# Nanobody substitutions at the surface of a Vibrio DUF3316 protein

The target was a DUF3316 domain-containing protein from Vibrio.

Target sequence: MKRLLNLKTLLTITAASLSSMAFAGGYQWTTDEKTIEGHVVSSKAAAYREGLNMIMYFENLDSRQLSRFLTSQTDEADRSSVSIEDATVFVDEYLKRNGDIVYQPIMNVSYSYRSLISPDRQ

Starting nanobody, numbered sequentially along the chain: QVQLQESGGGLVQPGGSLRLSCAASGSIDGDYDMGWYRQAPGKQREPVAISFDDGSTTYAEPVKGRFTISRDNAQNKVYLQMNSLKPEDTAVYYCWLLFPKDFATSWGQGTQVTVSS

All structures and binding outcomes described here were computed, and none was measured.

## The CDR loops and the target helix

The first design carried Asp33→Ile/Ser56→Gln/Pro100→Ile/Phe103→Tyr. In the starting nanobody, Asp33 hydrogen-bonded to target Tyr57 and formed a salt bridge with Arg68, Ser56 hydrogen-bonded to target Gln65, and Pro100 rested on target Phe69. Phe103 lay among the target's Ile36, Met54, Tyr57, Phe58 and Phe69. The design was expected to be a much weaker binder and could not be placed reliably. A hydroxyl in that hydrophobic cluster or the loss of the aspartate could have been costly, but the effects were not separable.

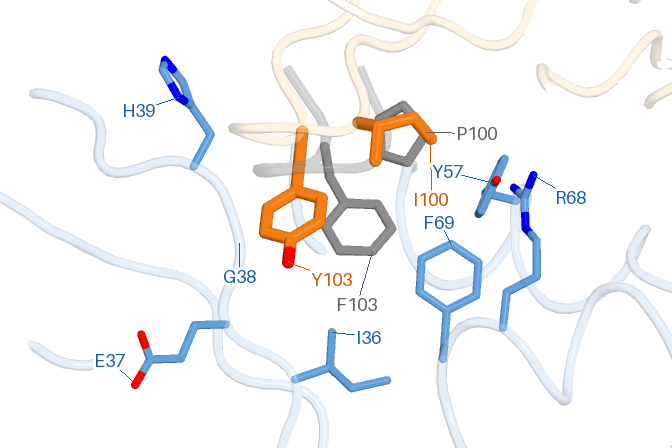
Phe103→Tyr/Pro100→Ile laid onto the earlier pose near target Ile36, Tyr57 and Phe69, with old side chains gray, new ones orange and target residues blue. Dashes in these pictures mark polar contacts in a single prediction; only those that persist from model to model count as bonds in the text.

Asp33→Gly/Asp54→Glu/Thr57→Pro/Phe103→Ser again altered binder positions 33 and 103, along with two CDR2 residues that only grazed target Arg68 and Gln65, respectively. It was inferior by the score, with no dependable pose. Serine would leave most of the phenyl ring's space empty, although the other substitutions may also have contributed.

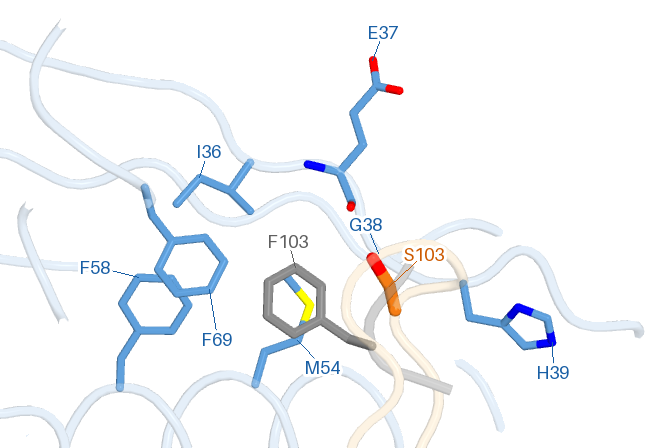
Phe103→Ser laid onto the earlier pose, with target Ile36, Met54, Phe58 and Phe69.

Thr105→Val changed a CDR3 residue in marginal contact with target Glu50 and Asn53. A weaker binder was predicted, and its position on the target was uncertain. Valine resembles threonine in shape but lacks its hydroxyl, which suggested that these polar neighbors preferred a polar partner.

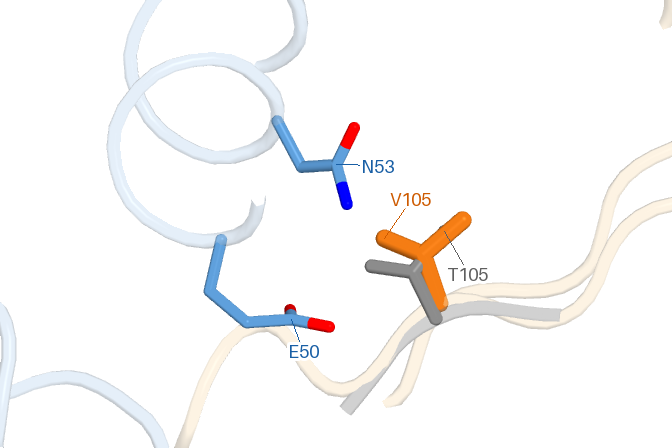
Thr105→Val laid onto the earlier pose beside target Glu50 and Asn53.

Pro100→Ile was then made alone, replacing the CDR3 proline that rested on target Phe69. This design was expected to be a much stronger binder and became the template, the basis for subsequent substitutions. Isoleucine only brushed target Tyr57, while the backbone of binder Thr105 gained a hydrogen bond to target Glu50. Binder Asp33 lost its salt bridge, and binder Phe52 its packing on target Tyr57. These contacts hardly explained so large a gain; removing proline's backbone constraint may have let the loop settle more favorably.

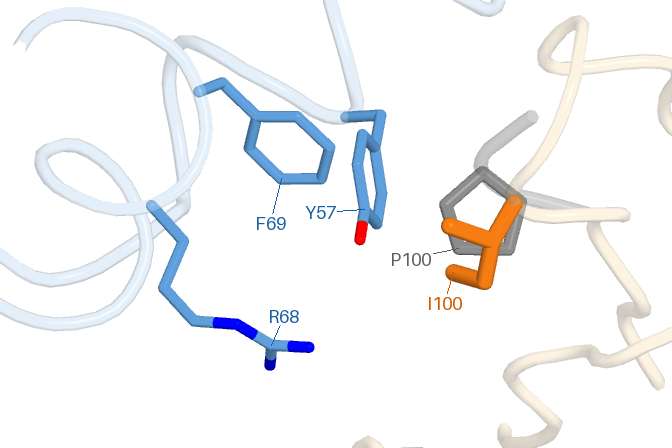
Pro100→Ile with target Tyr57, Arg68 and Phe69.

The next design combined Phe52→Leu/Leu98→Phe/Ala104→Gly/Thr105→Gly. In the template, these four residues touched the target at Leu61 and Gln65, at Tyr57, at His39, and at Glu50 and Asn53, respectively. By the score it was far inferior, and no reliable complex emerged. Adjacent glycines may have loosened CDR3, but two packing residues had changed as well.

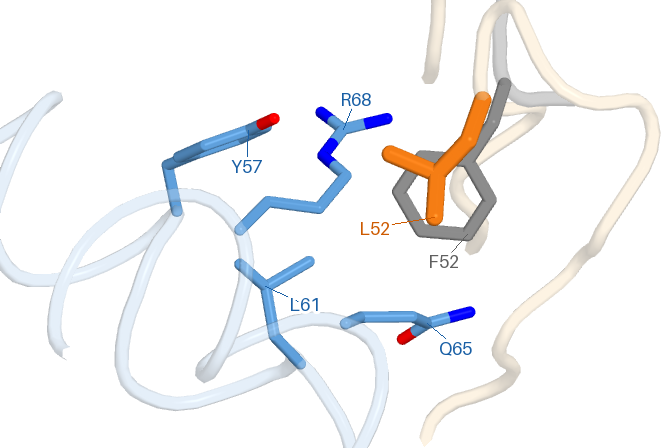
Phe52→Leu with target Tyr57, Leu61, Gln65 and Arg68.

## CDR3 beside target Tyr57 and His39

Leu98→Ile exchanged one isomer for another where CDR3 packed against target Tyr57. The result was superior by the score and was adopted as the template. Isoleucine kept the same contact, so the contacts did not account for the gain. Its branch near the backbone may have steadied the loop or fitted the ring more closely.

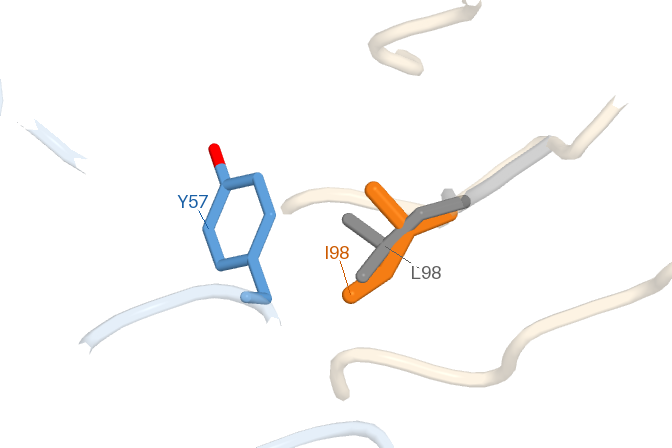
Leu98→Ile beside target Tyr57.

Ala104→Gln lengthened the small binder side chain that lay against target His39. The prediction was for a much weaker binder. Glutamine found no steady partner, the nanobody shifted, and binder Asp102 lost its backbone hydrogen bond to target His39. Framework Tyr37 moved from target Met56 to Asn53, and framework Pro47 from target Asn60 to Met56. In this setting, the longer side chain apparently disturbed the alignment of the whole interface.

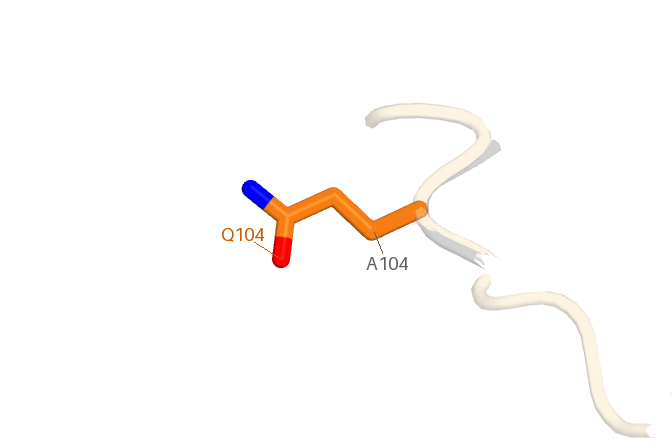
Ala104→Gln, with the old binder laid onto the new pose and no target residue near enough to draw.

With Ile98→Thr, a smaller polar residue replaced the isoleucine packed on target Tyr57. This design was inferior by the score. Threonine still reached the ring and retained the branch near the backbone, so branching alone seemed insufficient without a fully nonpolar surface.

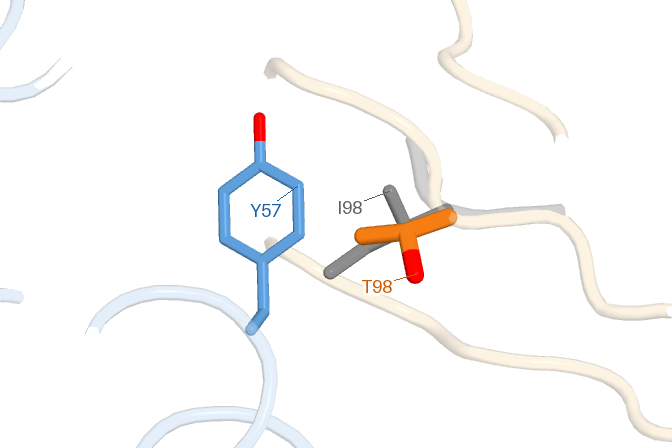
Ile98→Thr beside target Tyr57.

## The polar borders at CDR2 and CDR3

Tyr32→His/Ile50→Thr/Ser56→Asp/Ala104→Gln spanned all three loops. Binder Tyr32 had no steady target contact, Ile50 and Ser56 lightly touched target Asn60 and Gln65, respectively, and Ala104 packed on target His39. The combination was expected to be a stronger binder, and all four substitutions passed into the template.

Binder His32 and Thr50 made no stable contacts. Binder Asp56 packed against target Arg64, formed a salt bridge with it and hydrogen-bonded to Gln65, despite the like charge of target Asp62 nearby. Binder Gln104 now packed on and hydrogen-bonded to target His39. The salt bridge may have held a pose in which glutamine, unfavorable alone, could fit, but no single substitution could be credited.

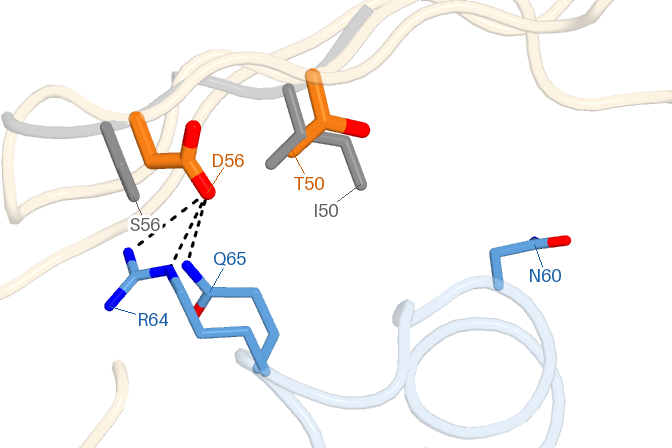
Ser56→Asp/Ile50→Thr with target Asn60, Arg64 and Gln65.

Gln104→Glu placed a charge on the binder residue hydrogen-bonded to target His39. The design was essentially level by the score, and the template kept glutamine. Glutamate preserved both the bond and the packing, while target Asn60 traded its hydrogen bond with binder Tyr37 for one with Thr50. Either side chain can accept a hydrogen bond, so the charge seemed to add little.

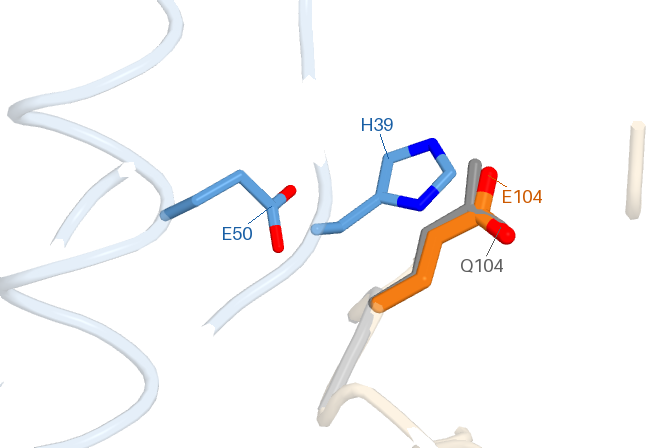
Gln104→Glu with target His39 and Glu50.

Asp33→Ile/Phe52→Leu/Phe103→His/Thr105→Tyr followed. Binder Asp33 had bonded to target Tyr57, Phe52 had packed on target Leu61 and Gln65, Phe103 had filled the hydrophobic cluster, and Thr105 had met target Glu50 and Asn53. A far weaker binder was expected, and the complex could not be modelled with confidence. Histidine is probably too polar for the cluster, though any of the four could have been responsible.

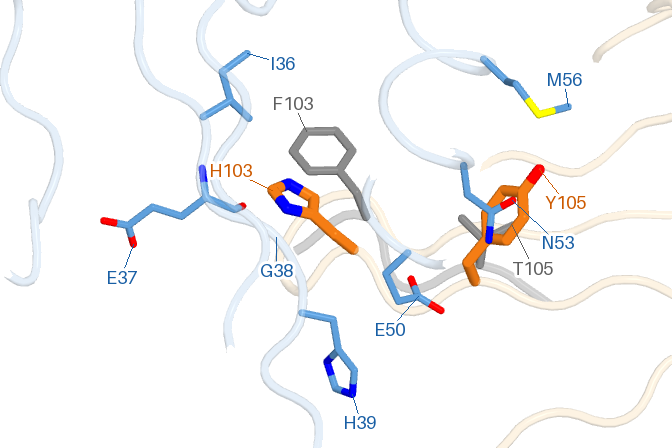
Phe103→His/Thr105→Tyr laid onto the earlier pose, with target Ile36, His39, Glu50 and Asn53.

Ile100→Pro restored the original CDR3 residue where isoleucine by now packed on target Phe69. The reversion was far inferior by the score. Proline also packed there, and binder Phe52 regained contact with target Tyr57. However, binder Tyr37 and Asp54 lost hydrogen bonds to target Asn60 and Gln65, and binder Asp56 no longer packed on target Arg64. These distant losses supported the inference that position 100 influenced how the whole nanobody was seated.

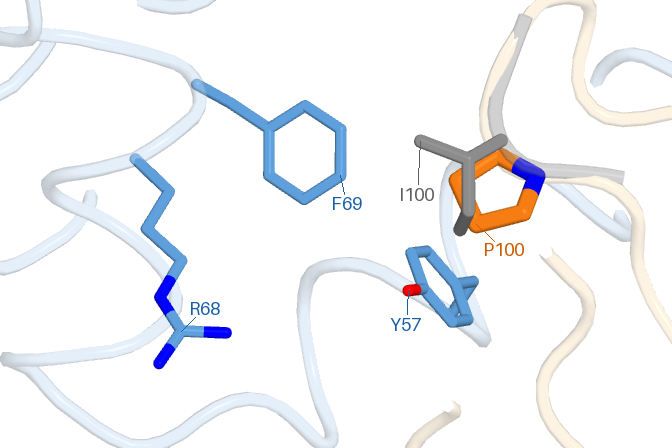
Ile100→Pro with target Tyr57, Arg68 and Phe69.

Phe52→Tyr/Asp54→Phe/Asp102→Leu/Gln104→Tyr altered both borders. Binder Phe52 had lain on target Leu61 and Gln65, and Asp54 had paired with target Arg64 and bonded to Gln65, while binder Asp102 and Gln104 both hydrogen-bonded to target His39. This design was expected to be a much weaker binder and yielded no trustworthy pose. Bulky, largely nonpolar replacements probably could not reproduce the polar bonds.

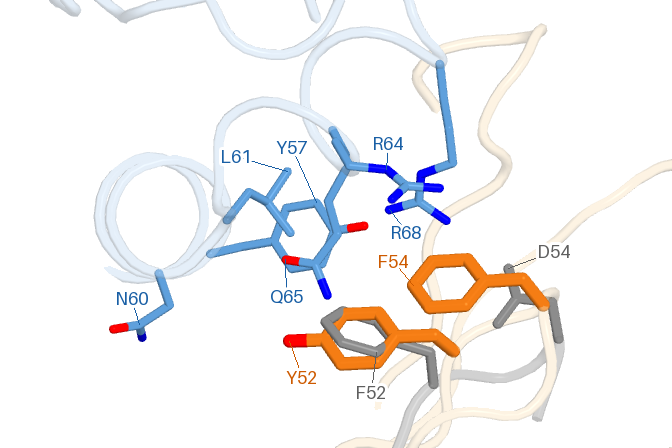
Phe52→Tyr/Asp54→Phe with target Tyr57, Leu61, Arg64 and Gln65.

Asp54→Ser, made alone, removed the CDR2 carboxylate that engaged target Arg64 and Gln65. By the score, the design was greatly inferior. Serine scarcely reached Gln65, the pose shifted, and binder Asp56 lost its packing on Arg64. The Tyr37 bond to target Asn60 also disappeared, and new contacts from binder Thr105 and Trp107 to target Glu50 and Asn53 did not compensate. Asp54 thus appeared to anchor this border.

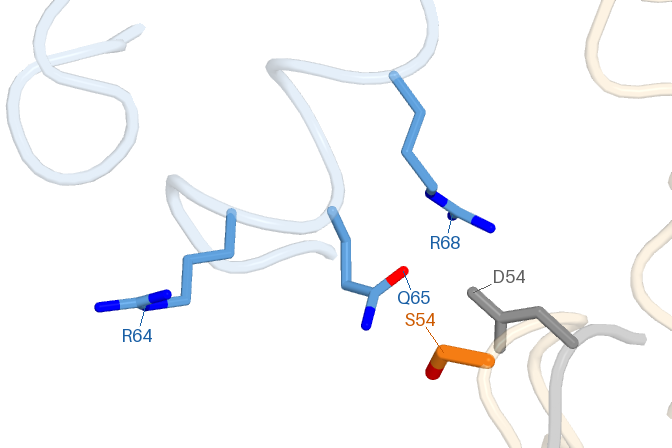
Asp54→Ser with target Arg64, Gln65 and Arg68.

## The surface around target Tyr57 and Leu61

Asp33→Trp put the largest side chain at the CDR1 position that hydrogen-bonded to target Tyr57. The expectation was a much weaker binder, for which no reliable pose was found. The indole presumably both forfeited the bond and crowded the center of the interface.

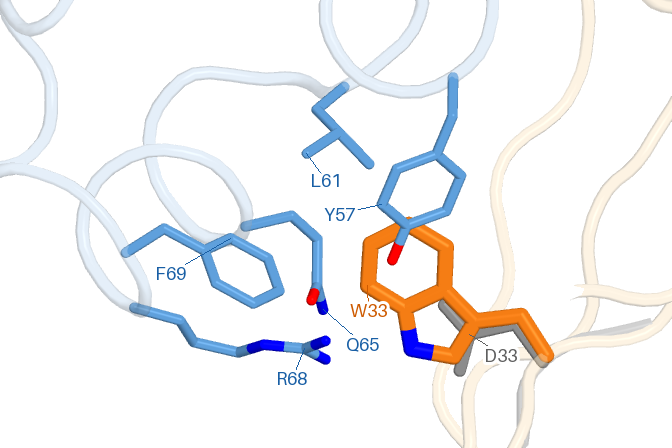
Asp33→Trp laid onto the earlier pose, with target Tyr57, Leu61, Arg68 and Phe69.

Phe52→Ala removed the CDR2 ring that covered target Leu61 and Gln65. The design ranked as inferior by the score. Alanine kept only a faint contact with Gln65, and binder Tyr37 and Asp56 lost their bond to target Asn60 and packing on Arg64, respectively. The ring probably supplied hydrophobic contact while supporting its polar neighbors.

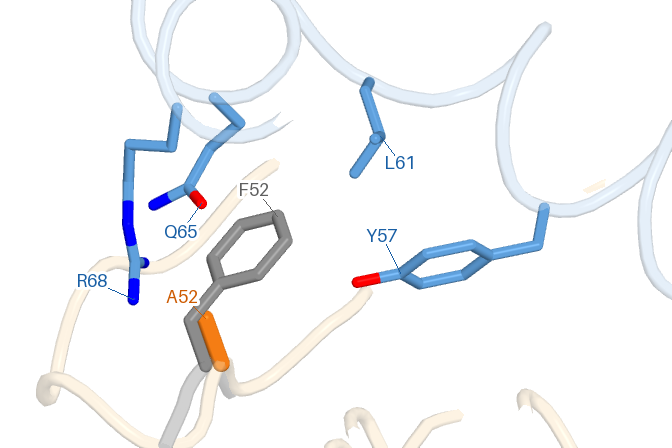
Phe52→Ala with target Tyr57, Leu61, Gln65 and Arg68.

Ile98→Phe set an aromatic residue where isoleucine packed on target Tyr57. It was expected to be a weaker binder. Phenylalanine maintained the packing, but binder Asp102 lost both hydrogen bonds to target His39. Binder Tyr37 switched its bond from target Asn60 to the backbone of Met56, and binder Thr50 bonded to Asn60 instead. The extra bulk may have displaced CDR3.

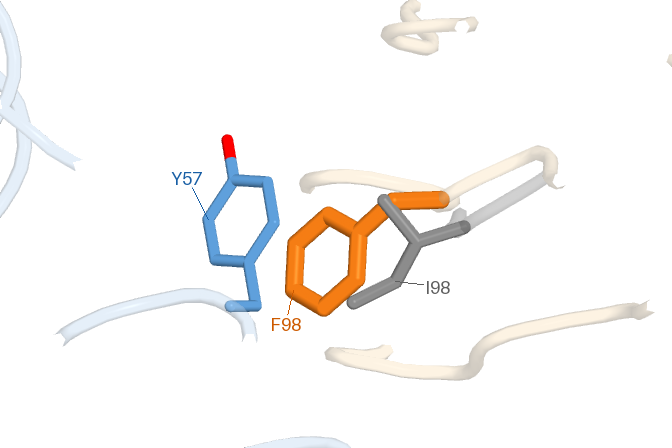
Ile98→Phe beside target Tyr57.

Asp33→Ser/Ile98→Leu/Phe103→Arg/Thr105→Phe changed two binder residues touching target Tyr57, the ring in the hydrophobic cluster, and the threonine beside target Glu50 and Asn53. It proved far inferior by the score and lacked a convincing pose. Burying arginine among nonpolar residues was a plausible cause, although leucine had already been less favorable than isoleucine at position 98.

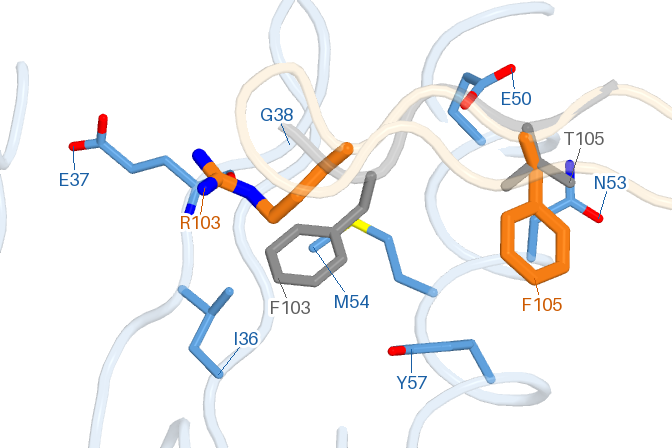
Phe103→Arg/Thr105→Phe laid onto the earlier pose, with target Ile36, Glu50, Asn53, Met54 and Tyr57.

## The assembled interface

The best design carried Tyr32→His/Ile50→Thr/Ser56→Asp/Leu98→Ile/Pro100→Ile/Ala104→Gln. It was expected to be a much stronger binder than the starting nanobody, and its interface was modelled with confidence.

Final sequence: QVQLQESGGGLVQPGGSLRLSCAASGSIDGDHDMGWYRQAPGKQREPVATSFDDGDTTYAEPVKGRFTISRDNAQNKVYLQMNSLKPEDTAVYYCWLIFIKDFQTSWGQGTQVTVSS

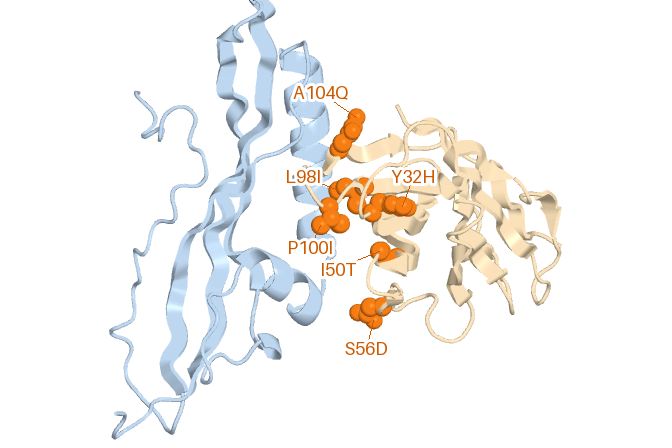
The whole final complex, with the target pale blue, the binder pale orange and side chains differing from the start as orange spheres.

The predictions favored a hydrophobic center held between polar borders. Binder Phe103 occupied the cluster of target Ile36, Met54, Tyr57, Phe58 and Phe69; every design replacing it fared worse, though it was never changed alone. Target Tyr57 was met by binder Trp96, a hydrogen bond from Asp33, and isoleucine at 98 in preference to leucine, threonine or phenylalanine. Isoleucine was strongly favored over proline at binder position 100, and phenylalanine over alanine at 52, against target Leu61.

At one border, the predictions favored binder aspartates at 54 and 56 facing target Arg64 and Gln65, with the clearer evidence for Asp54. At the other, target His39 was held by binder Asp102 and by glutamine or glutamate at 104, although glutamine was tolerated only with its accompanying substitutions. Binder Thr105 suited target Glu50 and Asn53, while framework Tyr37, Pro47 and Trp107 covered target Asn53, Met56 and Asn60. On this computed evidence, a binder should avoid bulk at 33 and 98, proline at 100, loss of the acid at 54 or the hydroxyl at 105, and probably polar or charged residues at 103.